Design review of a minibinder against a nitrogen regulatory protein

The target is a nitrogen regulatory protein from Alphaproteobacteria, or possibly one domain of it. The site is a helical surface flanked by loops, which an 87-residue minibinder meets with its first two helices.

Target sequence: MNLKNNEKNIKKFNNKIKLSNILNQSNIFLLHNINNKKQLLNKLSSIVENLNNISNKEIFSLLSKKENIENTGIGSGIALPNIKLENIKQSIGIFLKLNKPINYNSIDNEPVDIIFFLISPTNDVPIHLNELAHISRFLTKKKTLQNIRAALDKETIYAIITNEL

Starting binder: MSLLVRLLLMMLRDFREYVRENPDEDKEELIDEFLDLIGDVLEDNGIKVDDPEEIREAVEAVVYADDDDVEEPERRYIRVMERVVRR

The predicted pose of the binder on its target:
Amino acid sequence: MNLKNNEKNIKKFNNKIKLSNILNQSNIFLLHNINNKKQLLNKLSSIVENLNNISNKEIFSLLSKKENIENTGIGSGIALPNIKLENIKQSIGIFLKLNKPINYNSIDNEPVDIIFFLISPTNDVPIHLNELAHISRFLTKKKTLQNIRAALDKETIYAIITNEL
Amino acid sequence: MSLLVRLLLMMLRDFREYVRENPDEDKEELIDEFLDLIGDVLEDNGIKVDDPEEIREAVEAVVYADDDDVEEPERRYIRVMERVVRR
């Protein structure tokens, strides 16, 4: 029973986000032997397939199309690939640190060694924007990025990120 | 273009798509909420906004642009936000 127009009084954007709704420590990877963007996108697709029942071919196709429309290398060695999927109920975040930066054709022409891959449900674009706003709090901080680049394990990276958020 | 402005542009592009896909929603209310969201992003980065209306007008120009005409409004938004962020 809807006794009032609550939708008009409820914000769609700028709602409280918890990091645990986006990123688990188990979704942080420190990787070697990624040498180019195609290998990176294949690796991301493989990780998503292992987490969900969606083929890596479908994920790779979505990622490739997104990158052709809008390169997600946002500068300072960071890429923020993001796609929307119909068959998920919650967003999935995957964090990668590469030991050797790769050419990503980022807007500042710097190679990329930090990747945050965000996957959101297609029916919840407001949550996607809230999540981007939330993770920007650590992605835009130079000291935080320096600490992440110096970290040797995923536990340390997760602690650094949670301390910022 | 700085990392923060690039991220804000990505957010604006997704917001524009949402607005266009939801024509029954109140556009002014959605824009108000988006401006609140990016205002929080700017504040979290220590950036003070002196002219919120300039940002609103730049956002509106992108949101209301047709796909064939969106490039110039996006360049305007980038210029505005680069100036805002450099403070």

Residues given by three-letter name belong to the target unless marked as the binder's. The binder's first helix runs from Ile74 and Leu80 across Leu129 to Phe13, while its second lies along Lys11, Ala133 and Arg137. All structures and binding effects here are computed, and none is measured. Each round modifies the baseline, the best design so far.

Carrying leucine 3 to valine, leucine 7 to isoleucine and aspartate 44 to asparagine, the binder is predicted to bind better than the start. In the first helix, valine trades Thr140 for Gly75, and isoleucine adds Ile74 and Leu80 to its Ser136 contact. In the second, a hydrogen bond replaces the salt bridge to Arg137. Fuller hydrophobic packing may explain the gain, though no replacement is tested alone. All three enter the baseline.

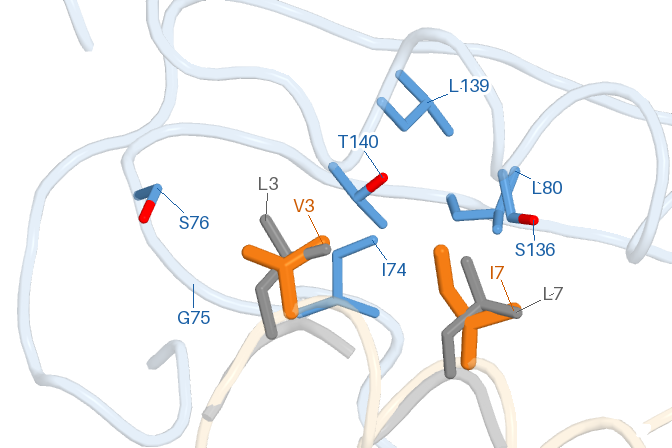
Leucine 3 to valine and leucine 7 to isoleucine near Ile74, Leu80 and Ser136, with old side chains gray, new ones orange and target residues blue. These views use one predicted model apiece and draw its polar contacts as dashes; the text goes by what most predictions agree on, which may be fewer bonds.

In silico, methionine 1 to aspartate, valine 3 to isoleucine and asparagine 44 to phenylalanine should leave affinity about the same. Position 1 still only grazes Ile107, and isoleucine keeps Ile74 while shifting toward Ser76. Phenylalanine rests against Arg137 without the hydrogen bond, suggesting that bond is dispensable. The baseline stands.

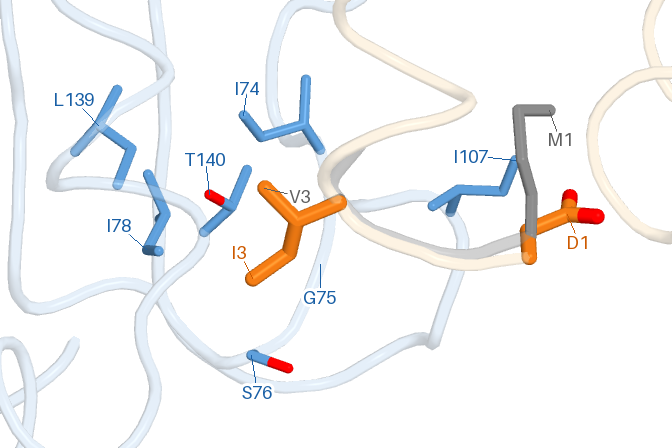
Valine 3 to isoleucine and methionine 1 to aspartate, with Ile74, Ser76 and Ile107.

If leucine 4 to alanine, arginine 6 to serine and phenylalanine 15 to tyrosine are made in the first helix, the binder is expected to bind about equally well. Alanine nearly loses Thr140, serine hydrogen-bonds to the backbone of Ile74 instead of Asn71, and tyrosine keeps Phe13 but leaves Leu129. None is retained.

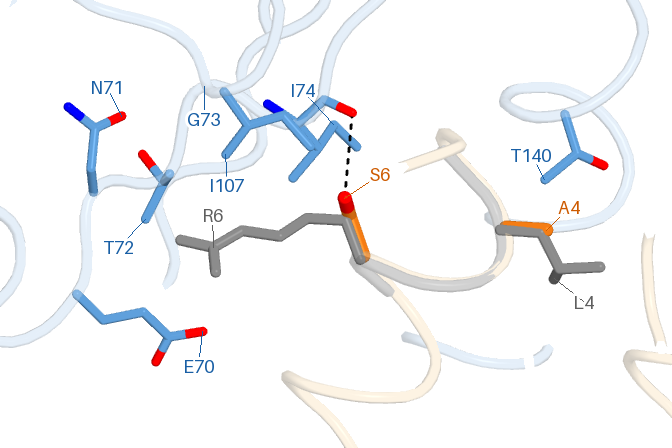
Arginine 6 to serine and leucine 4 to alanine, with Asn71, Ile74 and Thr140.

With glutamate 25 to glycine, glutamate 33 to histidine and leucine 37 to asparagine, predicted binding falls sharply. Loop position 25 loses its Lys12 salt bridge, and position 33 its hydrogen bonds to the Lys12 and Phe13 backbone. Polar asparagine gives up leucine's packing against Leu129 and Ala133, probably a costly exchange on this nonpolar surface. The set is discarded.

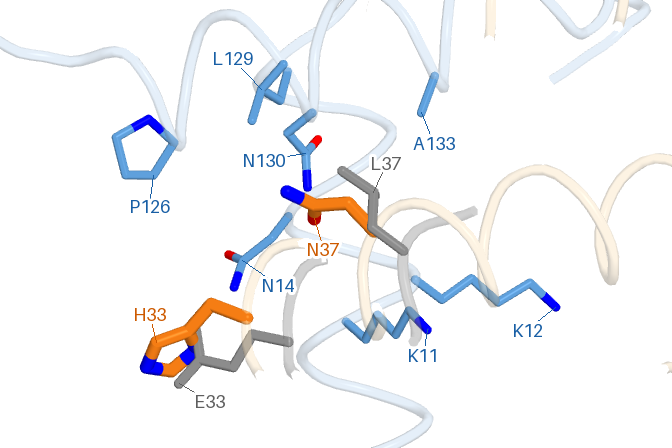
Leucine 37 to asparagine and glutamate 33 to histidine, with Lys12, Leu129 and Ala133.

Carrying isoleucine 7 to leucine, methionine 11 to isoleucine, asparagine 44 to aspartate and asparagine 45 to serine, the binder has weaker modelled binding than the baseline, which stays. Position 7 loses Leu80, position 11 loses Leu129, and the hydrogen bonds to Arg137 and Thr140 disappear. Thinner hydrophobic packing along the first helix is a plausible cause.

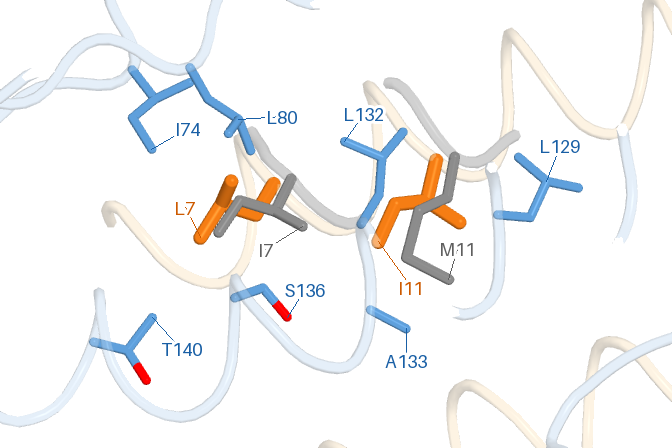
Isoleucine 7 to leucine and methionine 11 to isoleucine, with Leu80, Leu129 and Leu132.

By computation, valine 3 to isoleucine, phenylalanine 15 to tyrosine, phenylalanine 34 to tyrosine and aspartate 36 to glutamate should hardly alter affinity. Isoleucine exchanges Ile78 for Ser76, and position 15 keeps its partners. On the second helix, tyrosine settles against Leu129 and glutamate pairs with Lys11. These added contacts bring no evident net benefit, and the baseline is unchanged.

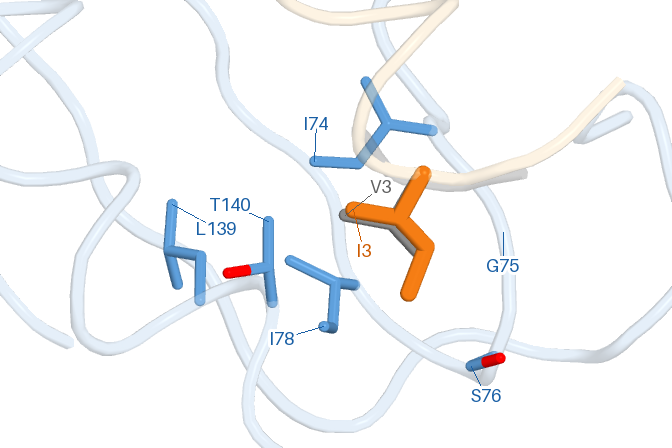
Valine 3 to isoleucine, with Ile74, Gly75 and Ser76.

If arginine 13 to glutamate, leucine 37 to isoleucine and asparagine 45 to histidine are made, the binder is predicted to bind worse. The salt bridge to Glu70 gives way to neighboring negative charges, and isoleucine contacts Phe13 instead of Asn14, Leu129 and Ala133. Either change could be responsible, while histidine keeps the Thr140 bond and adds Ser136. None goes forward.

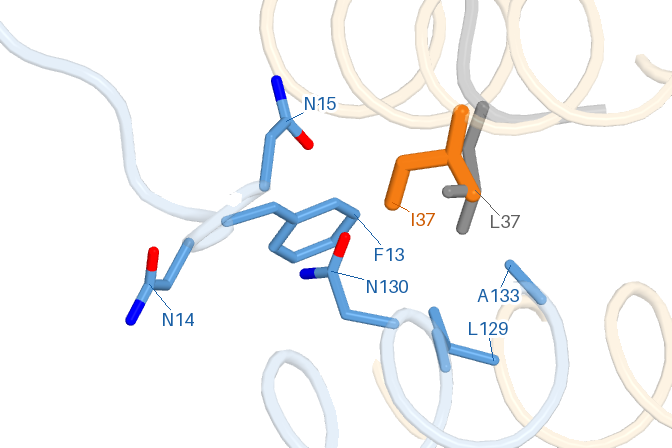
Leucine 37 to isoleucine, with Phe13, Leu129 and Ala133.

With valine 3 to phenylalanine, isoleucine 7 to glutamine, tyrosine 18 to tryptophan and glutamate 33 to leucine, computed binding drops steeply. The variant cannot be placed reliably on the target, so its contacts are unknown. Larger side chains at 3 and 18, or a polar one facing Ile74 and Leu80, may spoil the fit. The baseline holds.

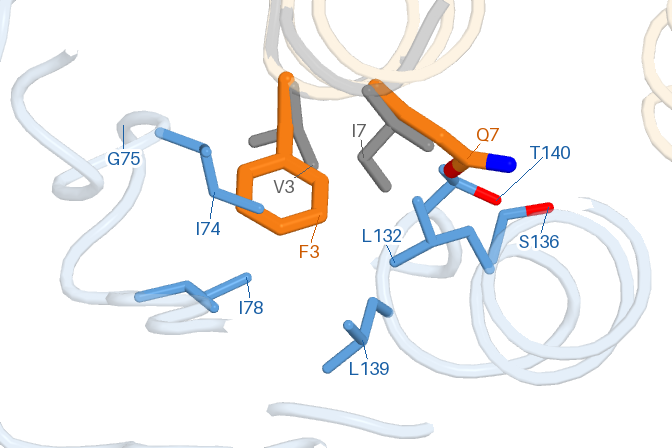
Valine 3 to phenylalanine and isoleucine 7 to glutamine, laid onto the baseline's pose near Ile74, Ile78 and Ser136.

Carrying phenylalanine 15 to leucine, phenylalanine 34 to tyrosine and leucine 37 to asparagine, the binder is impaired in predicted binding. Position 15 loses Phe13 and most of its hold on Leu129, and asparagine turns from the nonpolar patch to hydrogen-bond with Asn130. Since tyrosine at 34 is tolerated in an earlier round, the other two are likelier causes. All are dropped.

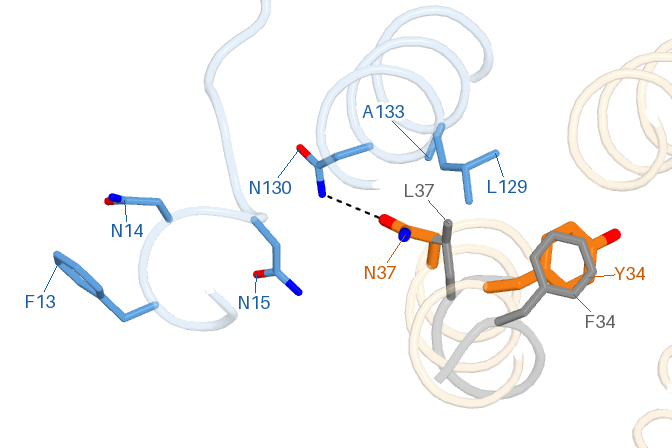
Leucine 37 to asparagine and phenylalanine 34 to tyrosine, with Leu129, Asn130 and Ala133.

In silico, methionine 10 to phenylalanine, arginine 13 to leucine and glutamate 33 to phenylalanine should lower affinity. The ring at 10 keeps methionine's partners and adds Glu70, but leucine cannot form the Glu70 salt bridge, and position 33 loses its bonds to the target backbone. This again hints that the positive charge at 13 matters. The baseline remains.

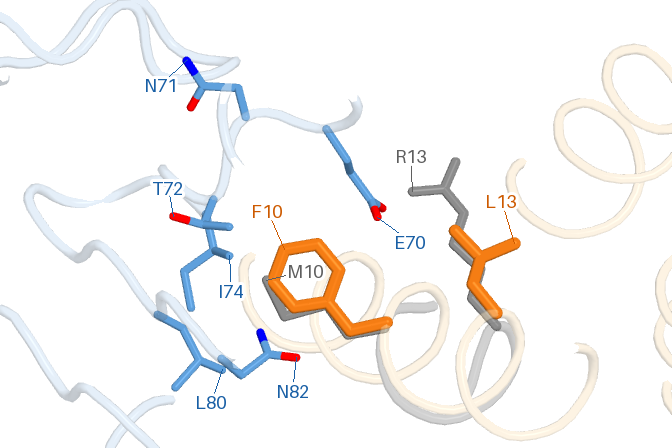
Methionine 10 to phenylalanine and arginine 13 to leucine, with Glu70, Thr72 and Leu80.

If serine 2 to glutamine, methionine 11 to tyrosine and aspartate 36 to tyrosine are made, the binder is expected to bind far worse. Glutamine makes no lasting contact. Tyrosine at 11 retains Leu129, Leu132 and Ala133 and adds backbone hydrogen bonds, while tyrosine at 36 reaches Lys4, Glu7 and Ile10. Binder Leu37 and binder Asp40 both lose Asn14. The extra bulk may distort the fit, but the contacts do not readily explain so large a loss. The set is rejected.

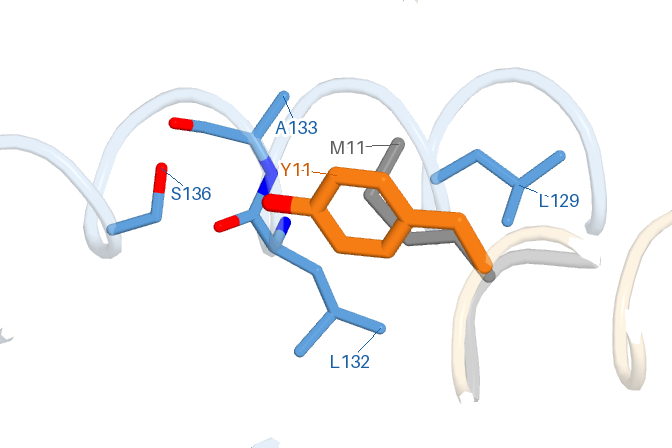
Methionine 11 to tyrosine, with Leu129, Leu132 and Ala133.

With glutamate 29 to tyrosine, glutamate 33 to arginine and aspartate 40 to lysine, modelled binding stays roughly level. The second helix loses its hydrogen bonds to Lys12, Phe13 and Asn14, while tyrosine finds new ones to the backbone of Asn6 and Ile10. These may offset each other, or the lost bonds may matter little. Nothing is adopted.

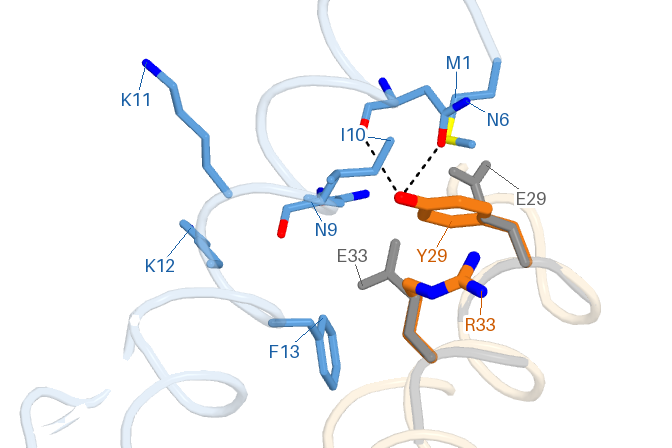
Glutamate 33 to arginine and glutamate 29 to tyrosine, with Asn6, Ile10 and Phe13.

Carrying valine 3 to leucine, arginine 6 to leucine and glutamate 29 to serine, the binder is predicted to bind much more weakly. Position 3 trades Gly75 for Thr140, position 6 loses its bond to the Asn71 backbone, and position 29 stays clear of the target. Leucine may suit position 3 less than beta-branched valine or isoleucine, though these modest shifts leave the size of the drop unexplained. The baseline is kept.

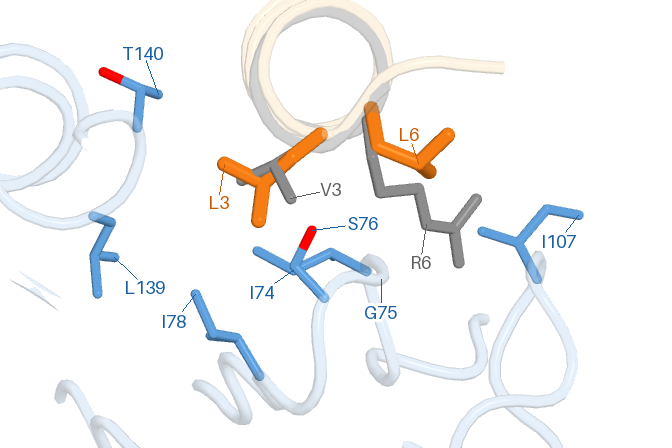
Valine 3 to leucine and arginine 6 to leucine, with Ile74, Gly75 and Ile107.

By computation, arginine 6 to alanine, glutamate 28 to aspartate, leucine 35 to threonine and asparagine 45 to alanine should raise affinity. Alanine at 6 keeps only Ile74, position 45 gives up its Thr140 hydrogen bond, and positions 28 and 35 remain off the interface. Binder Asp36 gains a salt bridge to Lys11, but contacts are mostly lost and do not account for the gain. All four replacements join the baseline.

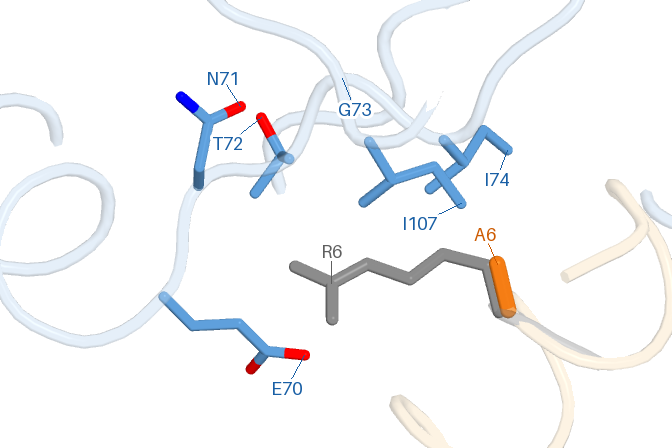
Arginine 6 to alanine, with Asn71, Ile74 and Ile107.

If isoleucine 38 to valine, aspartate 40 to serine and glutamate 74 to methionine are made, the binder is predicted to bind about as well as this new baseline. Of the three original residues, only the aspartate even brushes the target, at Asn15, and none of the replacements makes steady contact. They are not kept.

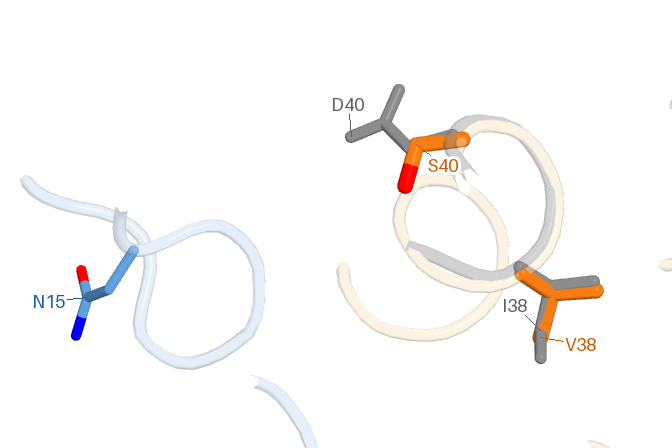
Aspartate 40 to serine and isoleucine 38 to valine, with Asn15.

With glutamate 21 to aspartate, aspartate 50 to glycine and arginine 87 to glutamine, computed binding essentially stays put, as does the baseline. These positions, one in the first helix and two in loops, do not engage the target before or after.

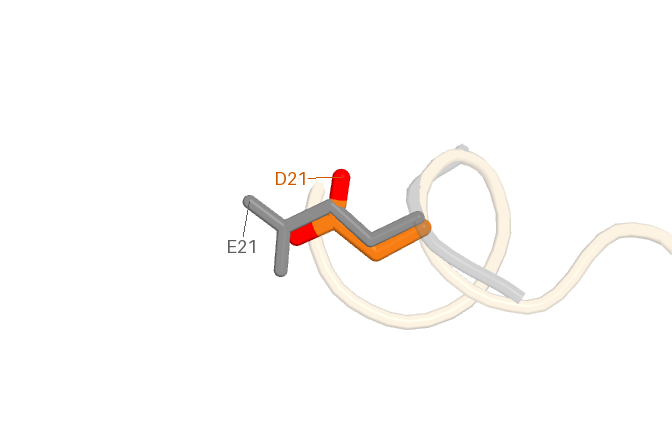
Glutamate 21 to aspartate, with no target residue close enough to draw.

Carrying aspartate 32 to serine, glutamate 33 to proline, isoleucine 55 to valine and aspartate 69 to glutamate, the binder is about unchanged in predicted binding. Only position 33 meets the target, where proline still lies against Phe13 but lacks glutamate's hydrogen bonds. Binder Asp36 also loses its Lys11 salt bridge, so neither polar interaction appears essential. The baseline stands.

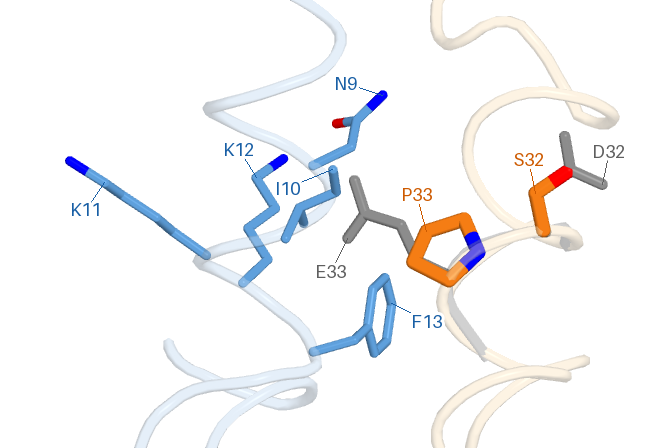
Glutamate 33 to proline and aspartate 32 to serine, with Lys11, Lys12 and Phe13.

The best design differs from the start at binder residues Val3, Ala6, Ile7, Asp28, Thr35, Asn44 and Ala45. It is predicted to bind far better than the start, and its interface is modelled with confidence.

Final binder: MSVLVAILLMMLRDFREYVRENPDEDKDELIDEFTDLIGDVLENAGIKVDDPEEIREAVEAVVYADDDDVEEPERRYIRVMERVVRR

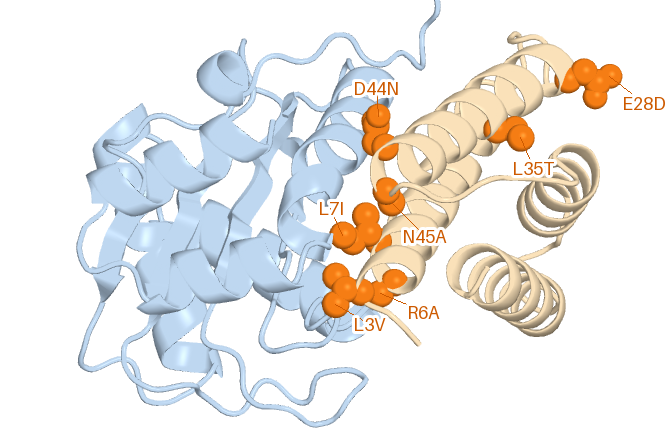
The whole final complex, with the target pale blue, the binder pale orange and side chains that differ from the start as orange spheres.

The predictions favor a closely fitted hydrophobic face, although grouped replacements make each position's role an inference. On the binder's first helix, that means valine or isoleucine at 3 against Ile74, isoleucine at 7 reaching Leu80, methionine at 11 across Leu129, Leu132 and Ala133, and phenylalanine or tyrosine at 15 with tyrosine at 18 beside Phe13. On the second helix, it means leucine at 37 over Leu129 and Ala133. Arginine at 13 is favored opposite Glu70, while aspartate at 14 pairs with Lys84 and His128 but is never varied.

Binder positions 6 and 45 accept alanine, and 33, 40 and 44 tolerate quite different side chains. The predictions argue against polar residues at 7 or 37, leucine or phenylalanine at 3, isoleucine or tyrosine at 11, and removing the positive charge at 13. They also give little reason to add contacts for their own sake at the edge of the site.